Mutating a minibinder against a Uma2 family endonuclease

The starting design is an 88-residue helical minibinder that lays its third helix across the target, a Uma2 family endonuclease from an Armatimonadota bacterium. All structures and binding effects described here come from modelling, and none is an experimental measurement.

Target sequence: MAVVTQERPSADGGALRPAPPTRPAKERITFAEYMERERKSDIKHNFVDGVMEPAWGDVGGTVSGASFEHNLICKNLTLLFGNALYSSACETLGSDMRVEVSDNRLCYYPDLVIVCGDPQITPDECLQNPILIVEVLSSSTATKDRTTKSRQYRAINSLRHYVLVDQYEPLVEHYERQGDGKWVVGGEYDSLDDTWQLTVGTTVIAIPLAEIYRRVSFPENDPAEIEGE

Starting design: MKYTYESILELAEEHPEAFRDVVESVDDFLEAVKEGYDAENEELMKYGLFAWKLRRLLFRMKVKIEDREDRREITRRLYEHFKRKALQ

Near the start of helix 3, the binder's Leu44 and Met45 rest on a largely aromatic target surface that includes Tyr162, Tyr175 and Trp183. Farther along, the binder's Arg55, Arg56 and Arg60 meet acidic target loops, as do arginines from helix 4. Each design below is compared with the template, meaning the best design so far.

1. Q: The binder's Lys46, in helix 3, lies against the target's Thr147 and close to its Arg151. What does K46L do? A: It brings a large predicted gain and becomes the template. Leu46 only grazes Thr147, and the binder's Glu42 loses its salt bridge to the target's Arg154. The benefit therefore probably comes from removing a positive charge beside Arg151.

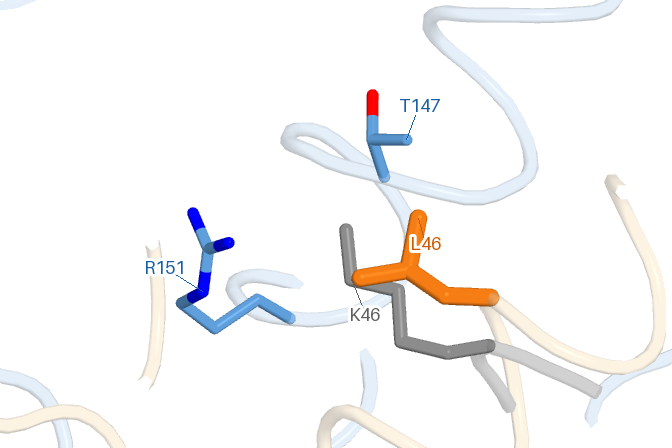
K46L beside the target's Thr147 and Arg151, with the old side chain in gray, the new one in orange and target residues in blue. Each close-up shows one of several predicted models, with close polar atoms joined by dashes; the discussion ignores those that don't recur across predictions.

2. Q: In the template, Asn41 of helix 3 just brushes the target's Arg154 and Trp183. How does N41M fare? A: It underperforms in silico. Methionine packs against both residues and the binder's Glu42 regains Arg154, although the binder's Arg55 leaves the target's Leu171. These contacts do not clearly explain the loss.

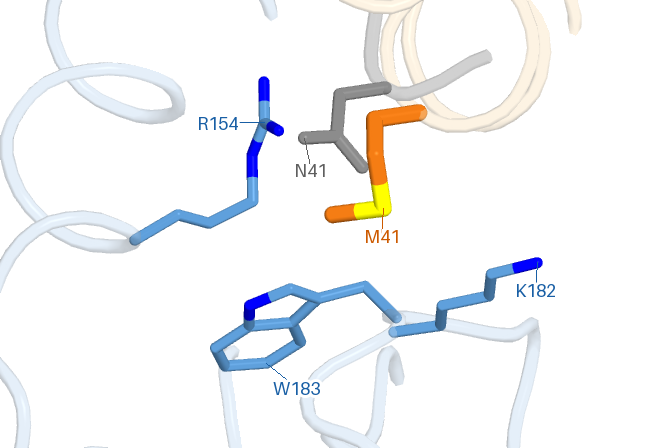
N41M with the target's Arg154, Lys182 and Trp183.

3. Q: The binder's Leu49, midway along helix 3, rests on the target's Thr143 and Arg146. What follows from L49I? A: The design is predicted to bind far worse. Isoleucine gives up both partners and meets the target's Thr147 instead. The isomers are similarly hydrophobic but branch at different carbons, so shape seems to matter here.

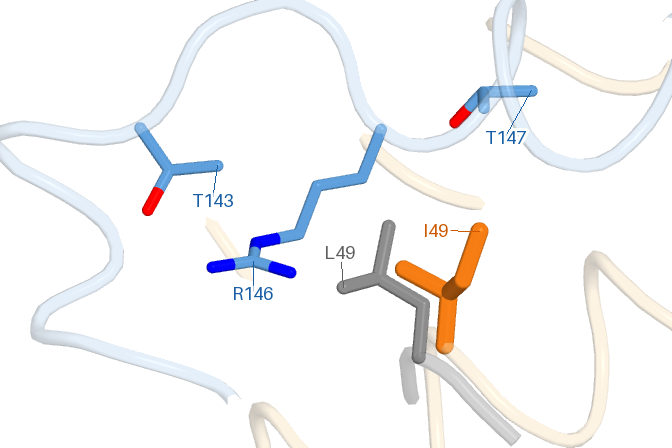
L49I with the target's Thr143, Arg146 and Thr147.

4. Q: Arg55 in the binder's helix 3 forms salt bridges with the target's Glu169 and Asp190 and lies against its Leu171. What about R55K? A: This mutation is predicted to diminish binding. Lysine keeps Glu169 but loses Asp190 and Leu171. Arginine's longer reach and broad guanidinium group probably let it span partners that lysine cannot.

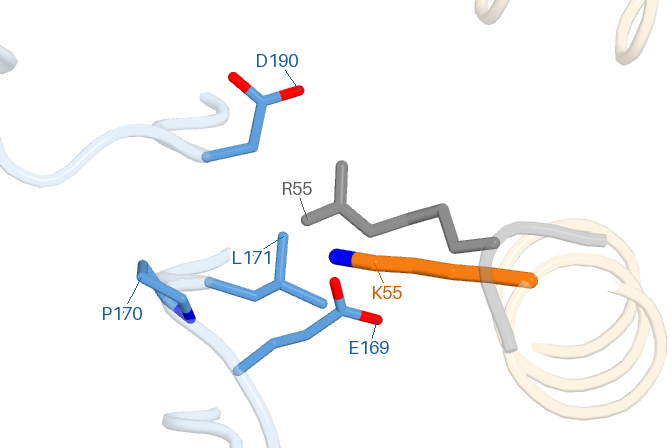
R55K with the target's Glu169, Leu171 and Asp190.

5. Q: Gly36, in the binder's loop before helix 3, has no lasting contact with the target. What happens with G36Q? A: The design ranks worse. Glutamine finds no steady partner either, and the binder shifts: its Tyr37 leaves the target's Arg151, while its Asn41 engages the target's Trp183. The loop may depend on backbone angles that glycine adopts more easily.

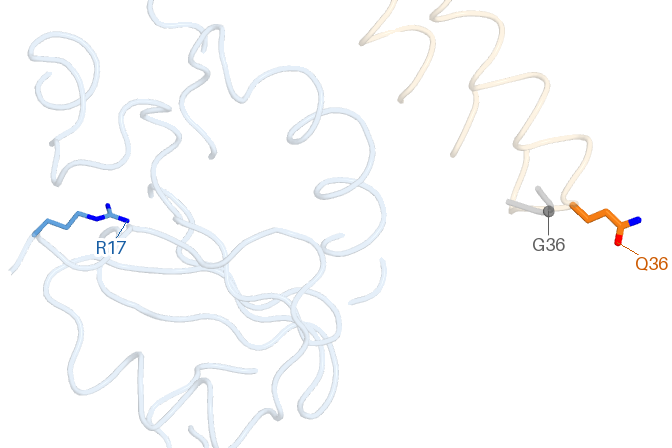
G36Q with the target's Arg17.

6. Q: The binder's Arg56, in helix 3, leans on the target's Tyr168 and forms a salt bridge with its Asp222. Where does R56I land? A: It gives a large predicted loss. Isoleucine packs against the target's Pro223 but keeps neither original partner, and the binder's Arg55 loses the target's Leu171. Hydrophobic contact is apparently a poor trade for charge pairing at this acidic loop.

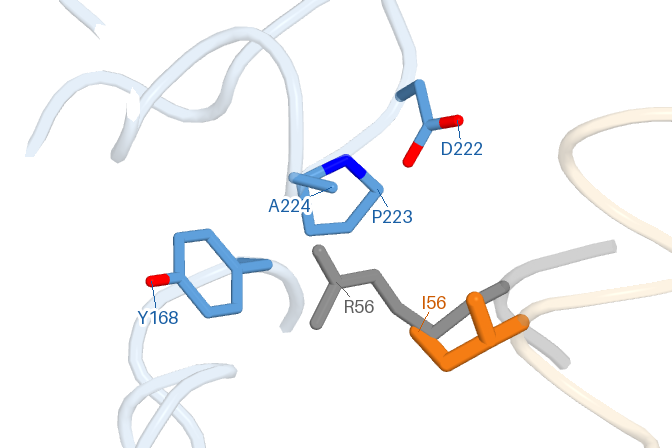
R56I with the target's Tyr168, Asp222 and Pro223.

7. Q: Take the binder's Arg56 again, with its links to the target's Tyr168 and Asp222. How does R56Y compare with the template? A: It is predicted to bind worse. Tyrosine hardly reaches Asp222, and the binder's Phe59 and Arg60 lose their packing and salt bridge, respectively, with that residue. Both replacements of Arg56 suggest that its positive charge helps secure this end of the helix.

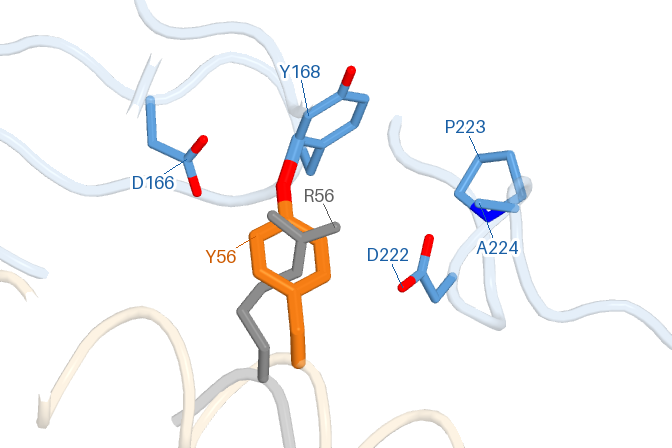
R56Y with the target's Tyr168, Asp222 and Pro223.

8. Q: Glu42, early in the binder's helix 3, makes a salt bridge with the target's Arg151. What is the effect of E42S? A: The result is a predicted loss. Short, neutral serine holds no steady target contact, and a new hydrogen bond from the binder's Asn41 to the backbone of the target's Trp183 does not compensate. This basic patch appears to favor an acidic partner.

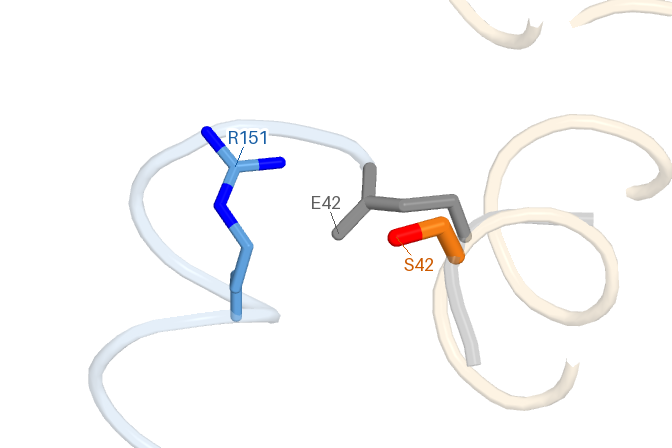
E42S with the target's Arg151.

9. Q: The binder's Met45, in helix 3, sits against the target's Arg146, Ser150, Tyr162 and Tyr175. What does M45F change? A: It is predicted to boost binding and becomes the template. Phenylalanine releases Arg146, keeps the other partners and adds the target's Arg154 and Trp183. The binder's Asn41 also engages Trp183, and its Asp38 pairs with the target's Lys182. A flat, rigid ring probably fills this aromatic pocket better than flexible methionine.

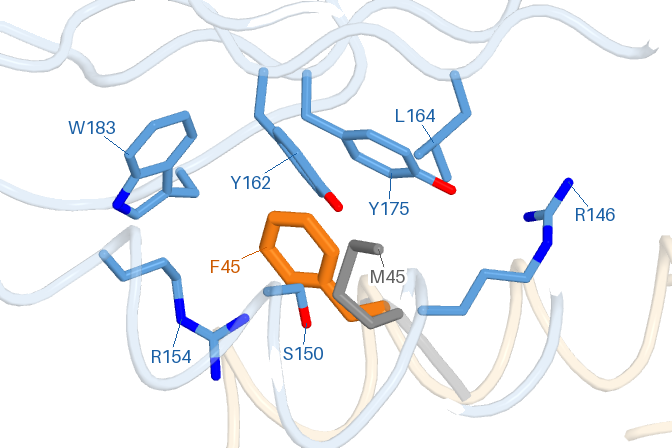
M45F with the target's Ser150, Arg154, Tyr162, Tyr175 and Trp183.

10. Q: Phe59, late in the binder's helix 3, lies along the target's Glu220, Asn221 and Asp222. How does F59R do? A: It ranks about level with the template, which stays. Arginine replaces that packing with hydrogen bonds to the backbone of the target's Tyr168 and Pro219. The exchange seems roughly even, and no salt bridge forms despite the nearby acids.

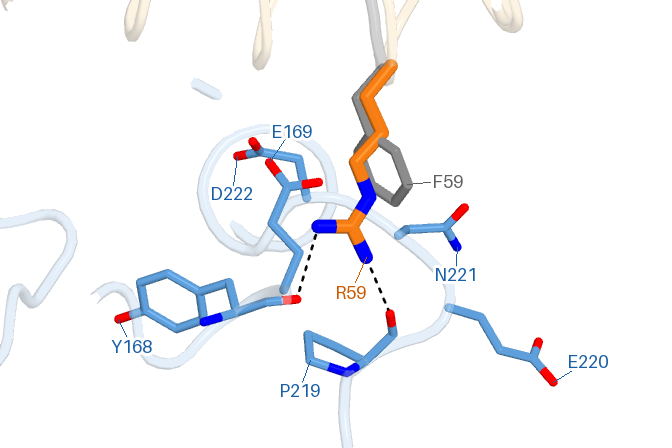
F59R with the target's Tyr168, Pro219, Glu220, Asn221 and Asp222.

11. Q: Leu44 of the binder's helix 3 nestles against the target's Tyr175, Trp183, Val184 and Val185. What comes of L44S? A: The design ranks worse. Serine loses Val184 and only skims the others. It is probably too small and polar to cover this hydrophobic face of the target's strands.

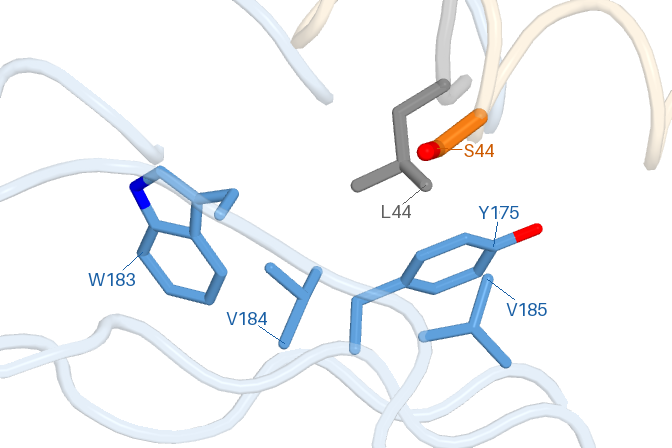
L44S with the target's Tyr175, Trp183, Val184 and Val185.

12. Q: The binder's Arg55 still links the target's Glu169, Leu171 and Asp190. What does R55N bring? A: It underperforms in silico. Asparagine retains only a hydrogen bond to Glu169, and the binder's Arg72 moves from the target's Glu188 to Asp190. As with lysine, the shorter side chain loses Asp190 and Leu171, which suggests that reach matters here.

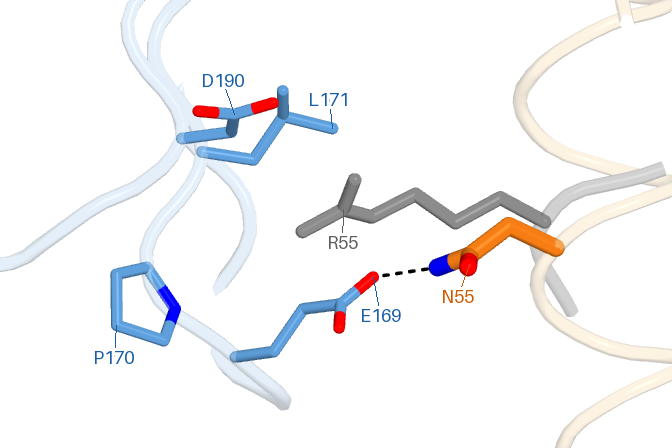
R55N with the target's Glu169, Leu171 and Asp190.

13. Q: Tyr37, in the binder's loop before helix 3, rests against the target's Arg151. How does Y37E turn out? A: Predicted binding is essentially unchanged, so the template stays. Glutamate forms no lasting target contact, while the binder's Glu42 now packs against Arg151, perhaps offsetting the missing ring. Placing an acid near an arginine does not guarantee a salt bridge.

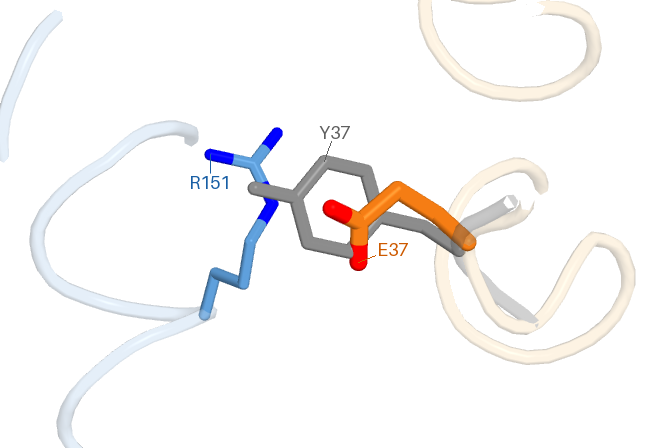
Y37E with the target's Arg151.

14. Q: The binder's Leu46, in helix 3, makes only light contact with the target's Thr147. What happens with L46Y? A: The design outperforms the template in silico and replaces it. Tyrosine packs properly against Thr147. Its larger ring probably closes the gap left by leucine without restoring a positive charge beside the target's Arg151.

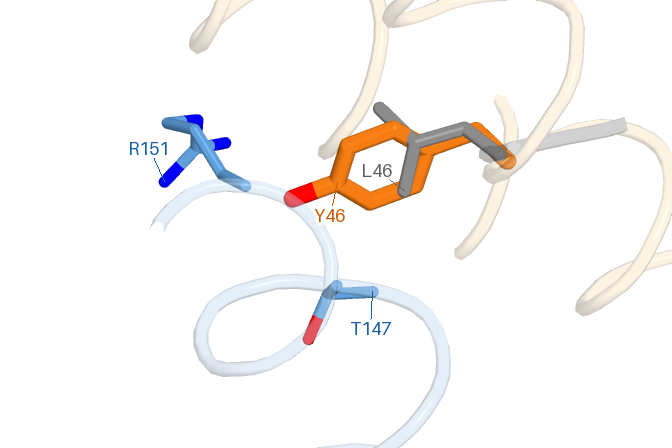
L46Y with the target's Thr147 and Arg151.

15. Q: Return to the binder's Leu49, seated on the target's Thr143 and Arg146. What does L49F do? A: It ranks far worse. Phenylalanine touches the target's Thr143 and Thr147 but, like isoleucine, loses Arg146. The binder shifts, gaining some contacts but separating its Asn41 from the target's Trp183 and its Glu42 from the target's Arg151. The site seems to fit leucine's shape closely, with little room for a ring.

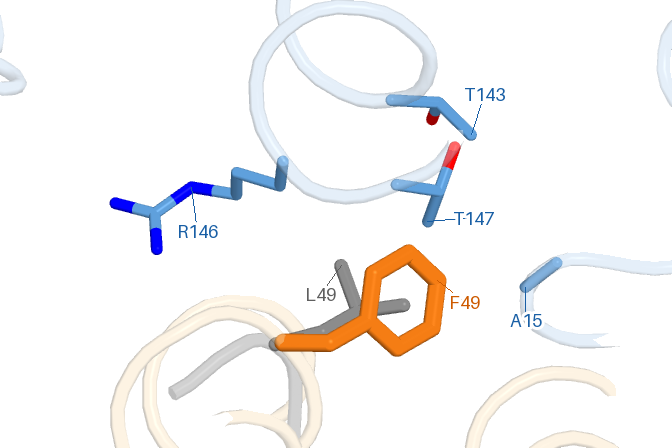
L49F with the target's Thr143, Arg146 and Thr147.

16. Q: Lys53, in the binder's helix 3, just grazes the target's Thr143. What is the result of K53T? A: Binding is predicted to stay much the same, and the template is kept. Threonine has no steady target contact. Elsewhere, the binder's Asp21 and Asp28 pick up the target's Thr143 and Arg151, respectively, while its Tyr46 leaves the target's Thr147. These changes may cancel, and position 53 itself seems peripheral.

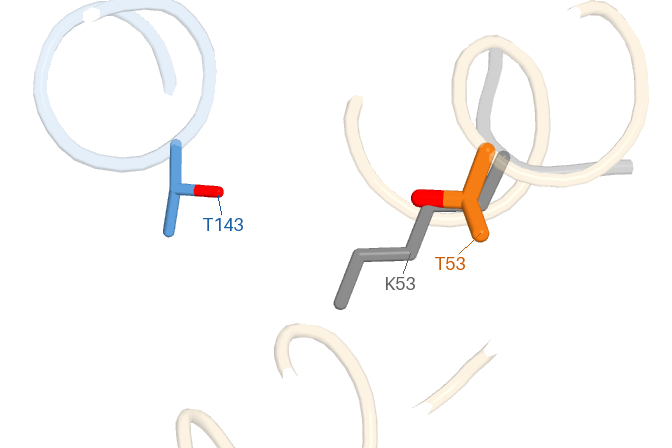
K53T with the target's Thr143.

The best design overall is design 14, which carries M45F/K46Y relative to the start, with position 46 changed by way of leucine. It ranks far better than the starting design, and its interface is predicted with confidence.

Final design: MKYTYESILELAEEHPEAFRDVVESVDDFLEAVKEGYDAENEELFYYGLFAWKLRRLLFRMKVKIEDREDRREITRRLYEHFKRKALQ

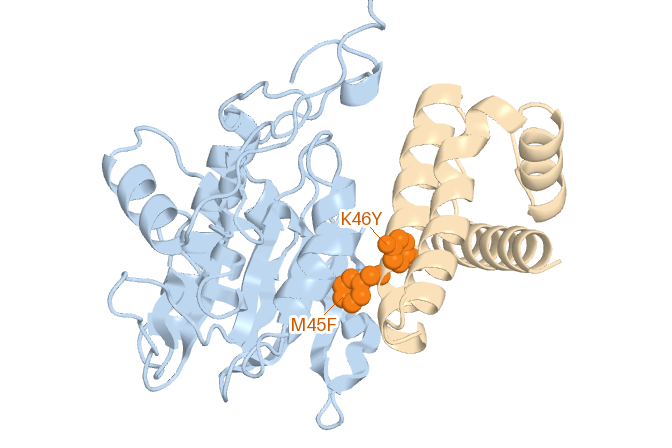
The whole final complex, with the target in pale blue, the binder in pale orange and the side chains that differ from the start as orange spheres.

What does this target want from a binder? The predictions favor a hydrophobic stretch of helix 3 flanked by complementary charges. Leucine at binder position 44 and phenylalanine at 45 cover the surface around the target's Tyr175 and Trp183, and leucine at 49 fits against its Thr143 and Arg146. Near the target's Thr147 and Arg151, they favor an uncharged residue at 46, with tyrosine the best tried, and glutamate at 42. At the acidic loops, they favor arginine at 55, reaching the target's Glu169 and Asp190, and at 56, pairing with its Asp222. The helix 4 arginines also meet acidic residues, but their contribution is untested.

The predictions argue against a positive charge at binder position 46, serine at 42 or 44, isoleucine or phenylalanine at 49, and shorter or neutral replacements for the arginines at 55 and 56. They also prefer Gly36 and Asn41 to the alternatives tried, while positions 37, 53 and 59 each tolerate the substitution tested.